# A helical minibinder against 6-phosphogluconolactonase

A tryptophan on a helix, neighbored by loops rich in proline, glycine and alanine, marked the site studied on this target, a 6-phosphogluconolactonase from Alphaproteobacteria. All structures and binding outcomes described here were computed predictions, and none was measured.

Target sequence: MAKAVWHGFDTRADMVRALADKTGTALEAAVAARGVASWAVSGGSTPKPLFAALAAAPLPWPHIQVALVDERWVPRSHPSSNEALVWSDLLRGAASGAPFQAMKTAHGDPFTAAPAVNAHYSALPLPFDMVLLGLGPDGHTASLFPAAAGLEAALDPAGVALCAPIRAVQSNVTGQETLRMTLTLTALKTARAVTLMITGPDKKAVLQRALDTDTHLPVARVVRGLDTDVQIYWAP

Starting binder sequence: GKREQLAAVFDRMVELNEQLVAAIRRLAGRAARGDDDREADDRDTALEAALADELHRLNREHQDLTYEIVEDAILRGQ

Folding the sequences together gives this model.
Amino acid sequence: MAKAVWHGFDTRADMVRALADKTGTALEAAVAARGVASWAVSGGSTPKPLFAALAAAPLPWPHIQVALVDERWVPRSHPSSNEALVWSDLLRGAASGAPFQAMKTAHGDPFTAAPAVNAHYSALPLPFDMVLLGLGPDGHTASLFPAAAGLEAALDPAGVALCAPIRAVQSNVTGQETLRMTLTLTALKTARAVTLMITGPDKKAVLQRALDTDTHLPVARVVRGLDTDVQIYWAP
Amino acid sequence: GKREQLAAVFDRMVELNEQLVAAIRRLAGRAARGDDDREADDRDTALEAALADELHRLNREHQDLTYEIVEDAILRGQ
């Protein structure tokens, strides 16, 4: 029946507190049960308050492996780098000791880099204990953009790669950095918990439409393919 | 080898992270009690900053070693 569970909040601050508590509890439980936790995160402006809340939390951070959901194929010095955001906003304070696995390599493009990135991500503690997804106005999640080169391979339920290269069509949504590396549906499918963090009425409407009528949109295809129900955290 | 170096870096990260968390907890505890001890706050703030800087250095070293170990395995497996 439902592959999506909605957690609506009156304010963004309330949403952030709830998601931070949920995330911290899950990561602590993973460390207690298995000695290690793994957490893959998206970038963008939406997760910044969540990162700040978790960075202040005294979790067993050296045992929490942080990784990325997706990355722009730019150096870590570039303002669009998701890795840069993780270092500046998450891996600080109490969280300074959390090990981090980047996606960007020295290769000139992500299509050449894909075997190396897959080797790096295959060495992580898998399945991921937590995955933090966002949503774009075009219905993309991760770097799984509609009409992108590489999209169908990345969403193939029979695919074996954990990470896939993407060349998106340039738009206001993608910006100038159209070359991406992304976790695939294969990597996301077995995650122990997947959250979608979204704000504002437009993103809520996009997601509701994707789950109802526009089921070809990448976010809908991801939600449908997960082993667990996706947990949607939303505030106006 | 690189795996032994990685384990040593990880052990050091755990040790320093415990010290960092302790400093953060002392700062927060004094603030919550309304304990106005500027010298203790200055010491723990300086300690937090120094430990965070060293942890970031170790974290990058840990990442570089992990990358090298995986890249070496790729080259041998080709």

The 78-residue binder presented two helices. Helix 1 lay against the target loops carrying P58, P62 and A94, while helix 2 ran from target S96 past the tryptophan, W87, to A119 and H120. Each mutant was built from and compared with the parent, meaning the best design up to that point.

## Nonpolar side chains along both helices

The first mutant, L20Y/I74F, put an aromatic ring on each helix. Binder L20 had only grazed target G93 and S96, and I74 had rested against target A119. Computed binding went down sharply, and the binder could not be placed with confidence. The rings may have been too bulky, but without a reliable pose there were no contacts to confirm it.

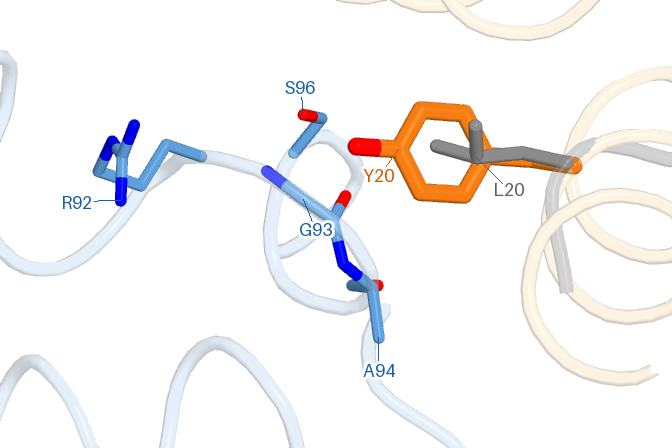
L20Y overlaid on the parent's pose near target R92, G93, A94 and S96, with the old side chain gray, the new one orange and target residues blue. Throughout, dashed lines are the polar contacts of just the one model drawn; the text goes by what most predictions agree on, which may be fewer bonds.

I24V/L55V shortened binder I24, which had touched target G93 and A94, and binder L55, which had covered target S96 and G97. Predicted affinity fell. V24 met target P58 instead, V55 reached only S96, and binder N17 moved its hydrogen bond from the target's A94 backbone to that of G97. A loop of such small residues offers little to grip, so the longer side chains probably covered it better.

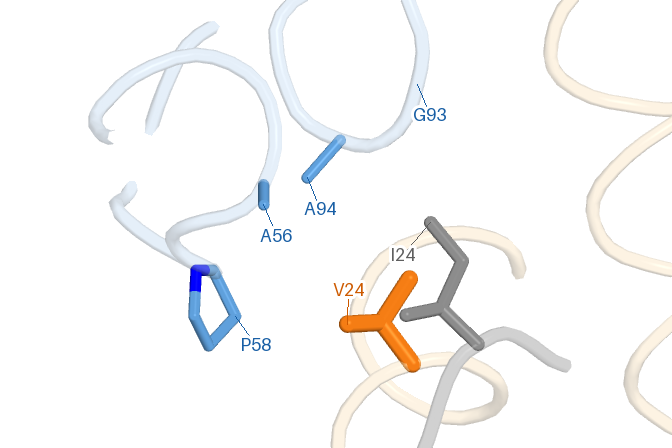
I24V beside target A56, P58, G93 and A94.

In V14F/V70F, phenylalanines replaced the valine against target P62 on helix 1 and the valine against target A119 and H120 on helix 2. The calculation strongly disfavored the pair. No dependable pose emerged, perhaps because at least one valine had occupied a space too tight for a ring.

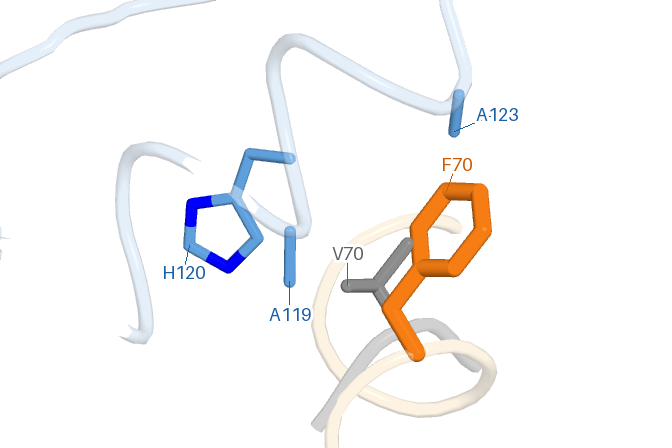
V70F overlaid on the parent's pose, with target A119, H120 and A123.

V21A/I24R altered adjacent turns of helix 1, where V21 had brushed target P58 and A94 and I24 had leaned on target G93 and A94. The predicted effect was strongly negative, leaving the binder's position uncertain. Losing nonpolar surface while adding a charge that prefers water could have been costly, though the replacements could not be judged separately.

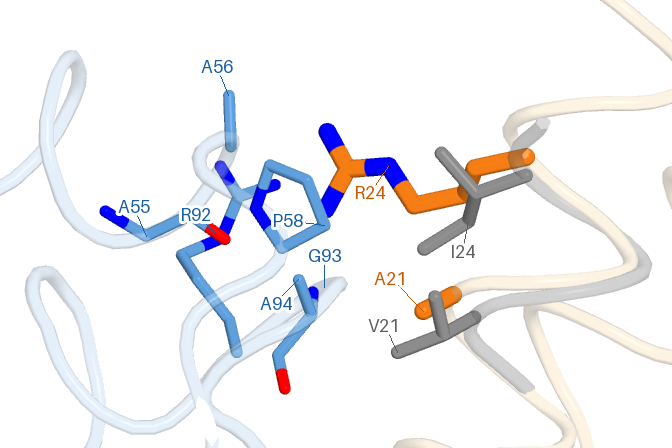
V21A and I24R overlaid on the parent's pose, near target P58, R92, G93 and A94.

## Helix 2, from the target's R92 loop to H120

N59F/H62M changed the middle of helix 2. Binder N59 had sat against target W87 and hydrogen-bonded to the backbone of target S96 and A98, whereas H62 had scarcely reached target P99. The modelled interface deteriorated severely, and no trustworthy complex was found. Phenylalanine cannot reproduce the hydrogen bonds of an amide, which made position 59 the likelier cause.

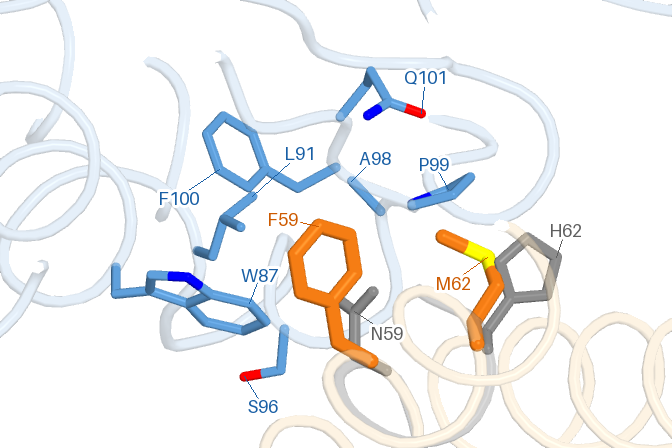
N59F and H62M overlaid on the parent's pose, among target W87, S96, A98 and P99.

L55A/N59L trimmed the binder leucine lying over target S96 and G97, and exchanged the backbone-bonded N59 for a nonpolar residue of similar size. Predicted affinity fell steeply, again without a reliable pose. Together with N59F, this suggested that the position needed its polar amide as well as a suitable size. Each mutant carried a second replacement, however, so that remained an inference.

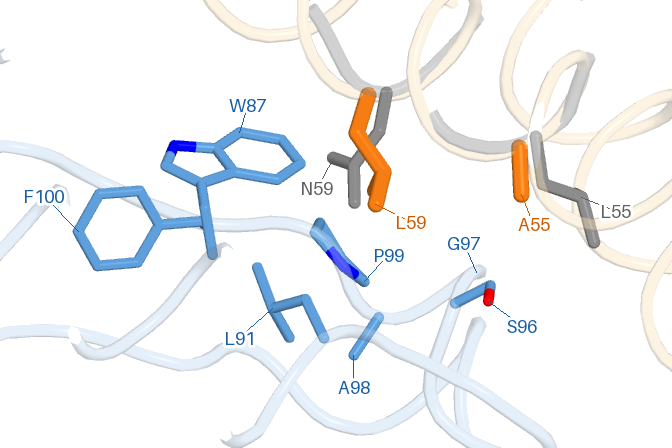
L55A and N59L overlaid on the parent's pose, with target W87, S96, G97 and A98.

R25A/E71Y involved opposite ends of the interface: R25 on helix 1 had lain against target P58, and E71 on helix 2 had hydrogen-bonded to target H120. This mutant was heavily disfavored by the calculation and could not be positioned reliably. Either loss, or the bulk of tyrosine, might have been responsible.

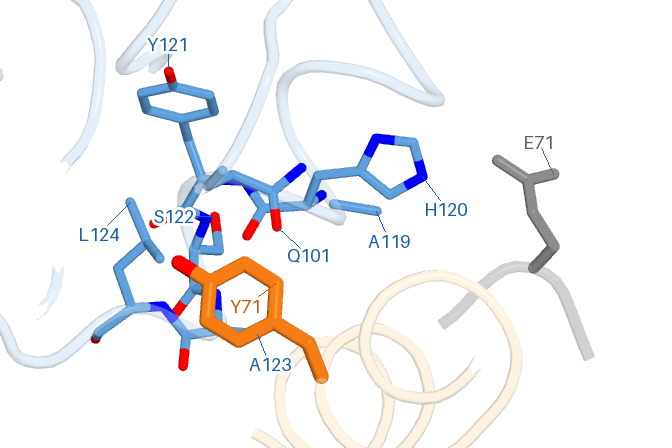
E71Y overlaid on the parent's pose, near target Q101, A119, H120 and A123.

Next came A52V/I74E, at the two ends of the contact face of helix 2. A52 had made glancing contact with target S96, and I74 had rested on target A119. Computed binding stayed about the same, and the starting design remained the parent. V52 settled against S96 and E74 still touched A119. Elsewhere, binder N59 gained contact with target P99, while binder M13 and H56 lost theirs with G97 and S96, respectively. Position 74 seemed tolerant, possibly because the carbon stem of glutamate could stand in for isoleucine.

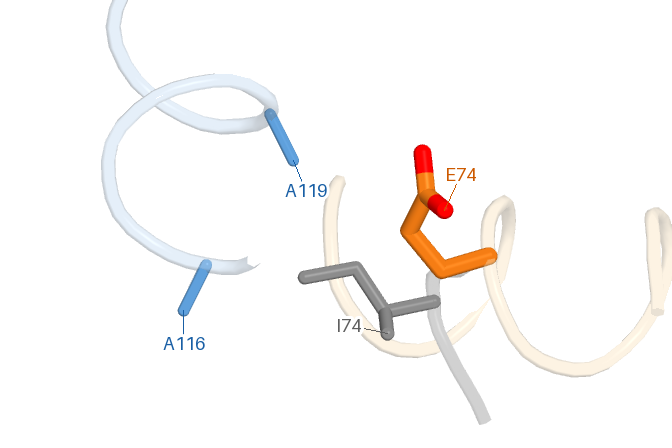
I74E next to target A116 and A119.

A52E/Q63H placed an acid at that same lightly engaged alanine and replaced binder Q63, which had hydrogen-bonded to the backbone of target F100. Predicted affinity rose, and this mutant became the parent. E52 lay along target R92, formed a salt bridge with it, and hydrogen-bonded to the backbone of target G93. Binder H63 touched target Q101 and bonded to the A102 backbone, while binder E71 added packing against target H120. Glutamate plausibly helped by reaching polar partners unavailable to alanine, but the histidine may have contributed as well.

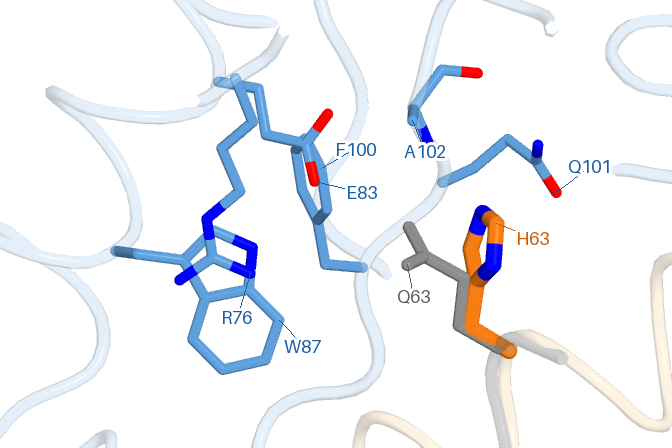
Q63H among target W87, F100, Q101 and A102.

With A52E/Q63H carried forward, E52D/T66R shortened the acid engaging target R92 and G93 and lengthened binder T66, which had hardly touched target Q101. Computed binding went down. D52 kept the glutamate's contacts and added a hydrogen bond to target S96, and R66 bonded to Q101. However, binder N59 lost a bond it made in the parent to the target's F100 backbone, and E71 lost its packing on target H120. The local gains may have come at the price of a poorer fit along the helix.

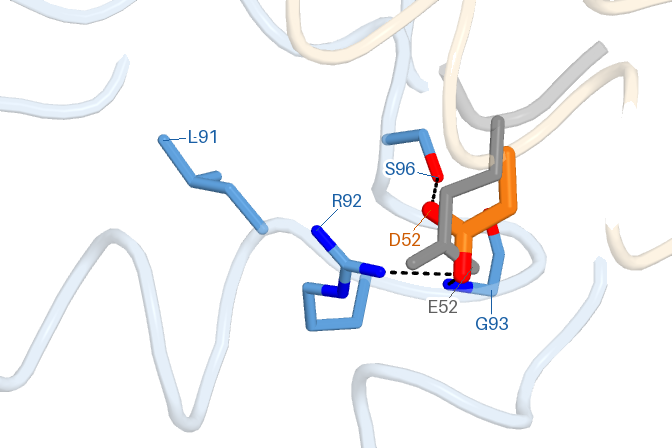
E52D with target L91, R92, G93 and S96.

H56N/R60D replaced two binder residues that had pressed against target W87. H56 had also touched target S96 and bonded to the L91 backbone, while R60 had stood near the like charge of target R76. The predicted effect was large and negative. N56 and D60 only skimmed the target, and the binder also lost the E52 salt bridge, the H63 bond to target A102 and the E71 packing on target H120. An acid near R76 might look attractive, but both new side chains were probably too short to preserve the fit around the tryptophan.

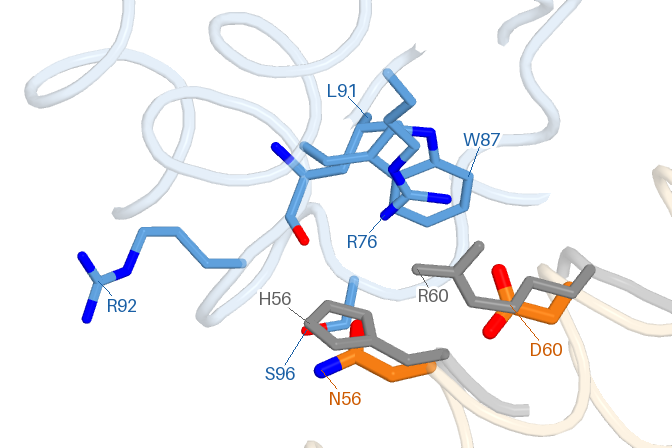
H56N and R60D near target R76, W87, L91 and S96.

## Helix 1 at the target's P62 loop, with partners on helix 2

Binder F10 had covered target P62 and H63, and in this parent V21 had rested on target P58. With F10K/V21L, the modelled interface deteriorated. K10 retained P62 but lost target H63, L21 reached target A94 as well as P58, and binder E71 no longer packed against target H120. The carbon chain of lysine apparently replaced only part of the ring's broad surface, and the extra leucine contact did not seem to compensate.

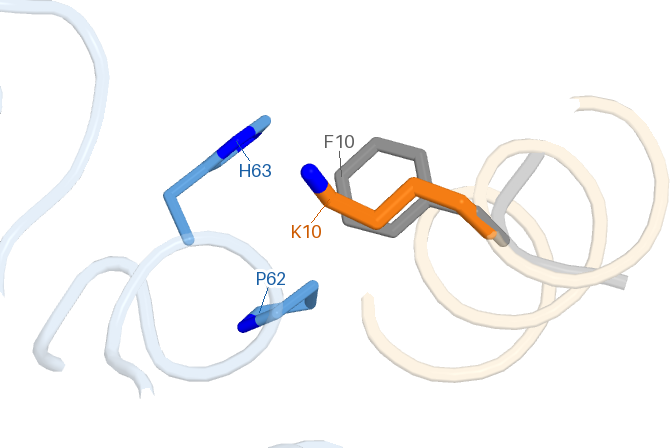
F10K facing target P62 and H63.

N17I/H63G removed a polar side chain from each helix. In the parent, binder N17 had touched target P62 and bonded to the G97 backbone, and binder H63 had engaged target Q101 and the A102 backbone. Predicted affinity fell a long way, and no pose was credible. Neither new residue could offer a side-chain hydrogen bond, and glycine may also have destabilized helix 2.

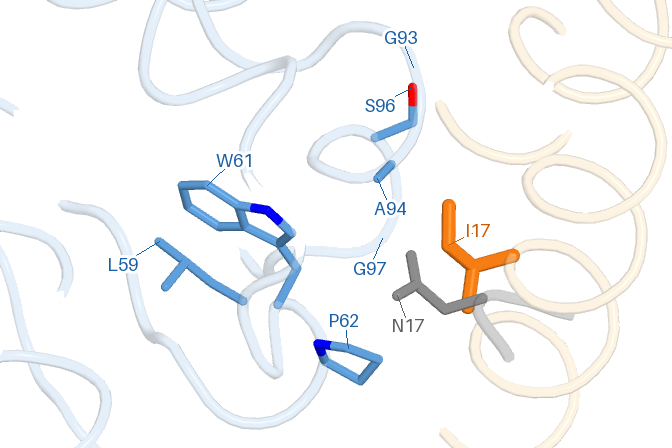
N17I overlaid on the parent's pose, between target W61, P62, A94 and G97.

F10Q/E52D put an amide in place of the ring over target P62 and H63, and shortened the acid at target R92 and G93. The calculation disfavored it by a wide margin. Q10 made only faint contact with P62. D52 kept the salt bridge and backbone bond and added a bond to target S96, but stopped packing along R92; binder E71 likewise lost its packing on target H120. Since E52D had accompanied a smaller decline earlier, losing the ring probably added to the damage.

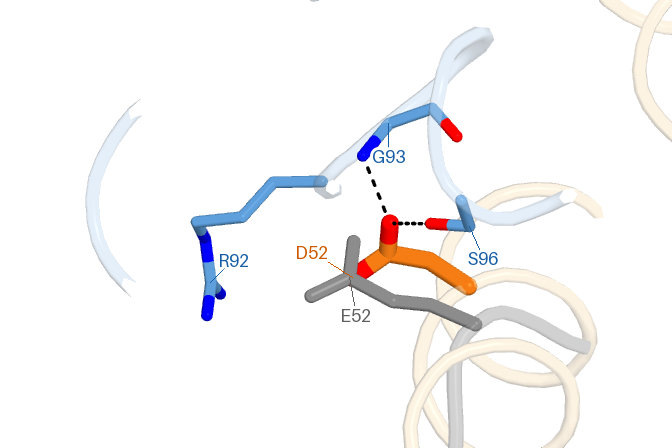
E52D, from F10Q/E52D, beside target R92, G93 and S96.

F10L/E52R kept a nonpolar residue opposite target P62 and H63 while reversing the charge that had paired with target R92. Computed binding went down drastically, with no settled placement for the binder. Repulsion between arginines was a plausible cause, so this mutant could not show whether leucine alone would have served at position 10.

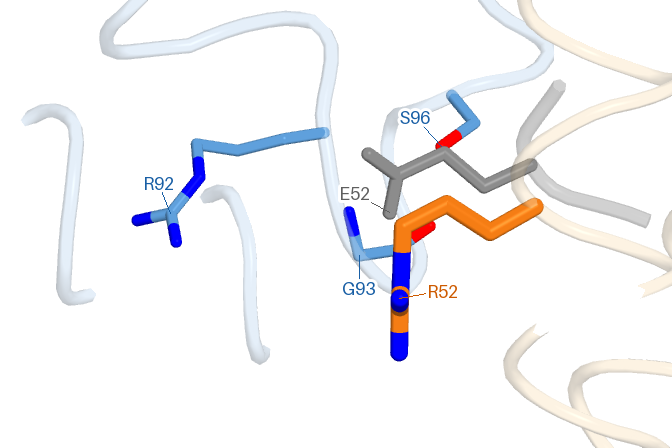
E52R overlaid on the parent's pose, with target R92, G93 and S96.

In F10V/E52D, a small branched side chain replaced the ring at target P62 and H63, again alongside the shorter acid at target R92. The modelled interface deteriorated greatly. V10 had no consistent contact with the target. D52 repeated its polar interactions with target R92, G93 and S96 without packing on R92, and binder E71 again lost its packing on target H120. Being nonpolar was apparently insufficient at position 10 if the side chain could not reach the loop.

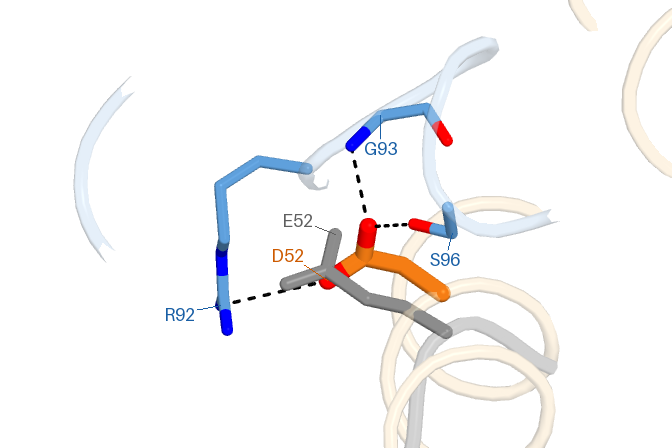
E52D, from F10V/E52D, near target R92, G93 and S96.

V14Y/N17M enlarged two binder residues that had both touched target P62, with N17 also bonding to the target's G97 backbone. The predicted effect was severely negative, and the complex could not be modelled with confidence. As with V14F, a ring at position 14 may have crowded the proline, and methionine could not have supplied the amide's hydrogen bond.

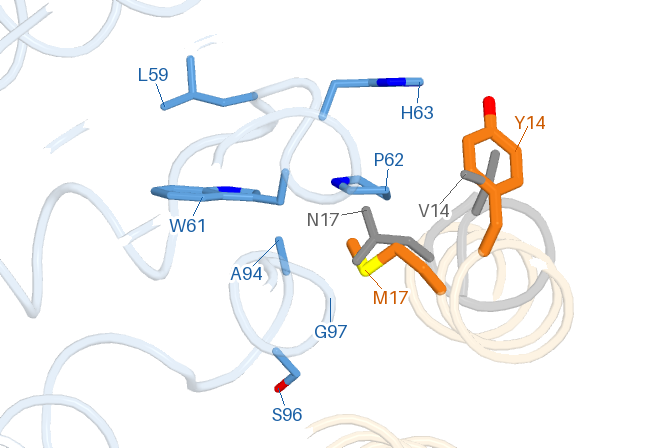
V14Y and N17M overlaid on the parent's pose, near target W61, P62, H63 and G97.

N17H/H56Q exchanged one polar residue for another on each helix. Binder N17 had contacted target P62 and the G97 backbone, and H56 had lain against target W87 and S96 while bonding to the L91 backbone. Computed binding went up, and both replacements were kept. H17 bonded to the backbone of target L59 and nestled against W61 and P62. Q56 gave up the histidine's packing but preserved the L91 bond, which the shorter N56 had not. Binder E52, H63 and I74 gained packing on target G93, W87 and A116, respectively, although E52 let go of target R92 and N59 lost its bond to target F100. Histidine may have suited position 17 by combining a flat ring with hydrogen bonding, but neither replacement was tested alone.

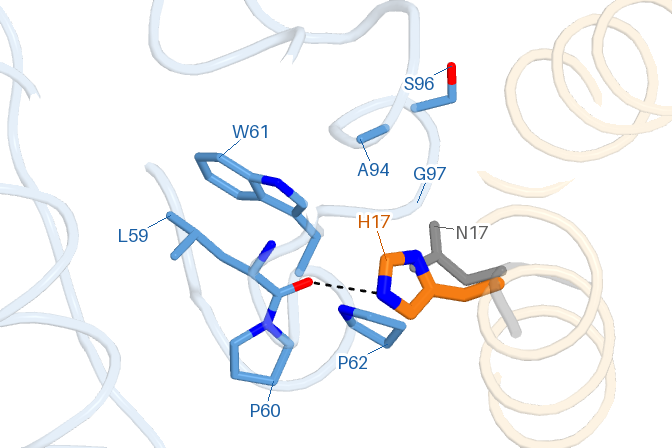
N17H among target L59, W61, P62 and G97.

## The interface as a whole

The best design carried N17H/A52E/H56Q/Q63H. Its predicted affinity was far above that of the starting binder, and its interface was modelled with confidence.

Final binder sequence: GKREQLAAVFDRMVELHEQLVAAIRRLAGRAARGDDDREADDRDTALEAALEDELQRLNREHHDLTYEIVEDAILRGQ

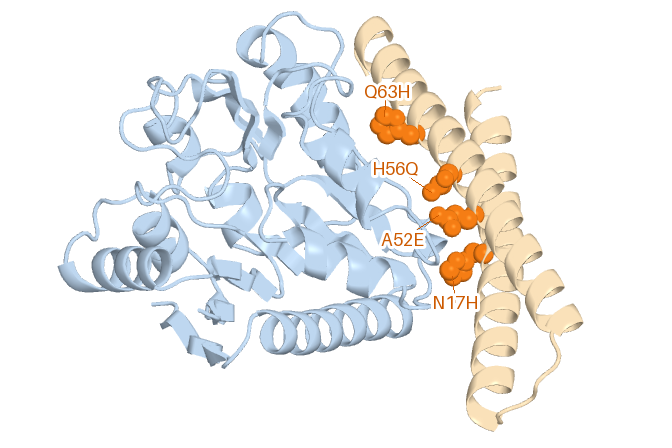
The final complex, with the target pale blue, the binder pale orange and side chains that differ from the start shown as orange spheres.

The predictions favored a binder that hydrogen-bonded to the backbone of the target's loops and surrounded those bonds with well-fitted packing. Because replacements always came in pairs, the preferences of single positions remained inferences. On helix 1, they pointed to a broad ring at position 10 for target P62 and H63, a compact valine at 14, a hydrogen-bonding side chain such as histidine at 17, and a nonpolar residue as long as isoleucine at 24.

On helix 2, the predictions favored glutamate at 52, glutamine or histidine at 56 and asparagine at 59, which bonded to the target backbone at G93, at L91, and at S96 and A98, respectively. The salt bridge to target R92 appeared dispensable. Binder L55 covered target S96, binder R60 and H63 joined N59 around target W87, and binder Y67, V70, E71 and the more tolerant I74 held the patch around target A119 and H120.

The calculation disfavored mutants with aromatic rings at binder positions 14, 20, 70, 71 or 74, nonpolar residues at 17 or 59, arginine at 24 or 52, or smaller side chains at 10, 52, 55, 60 or 63.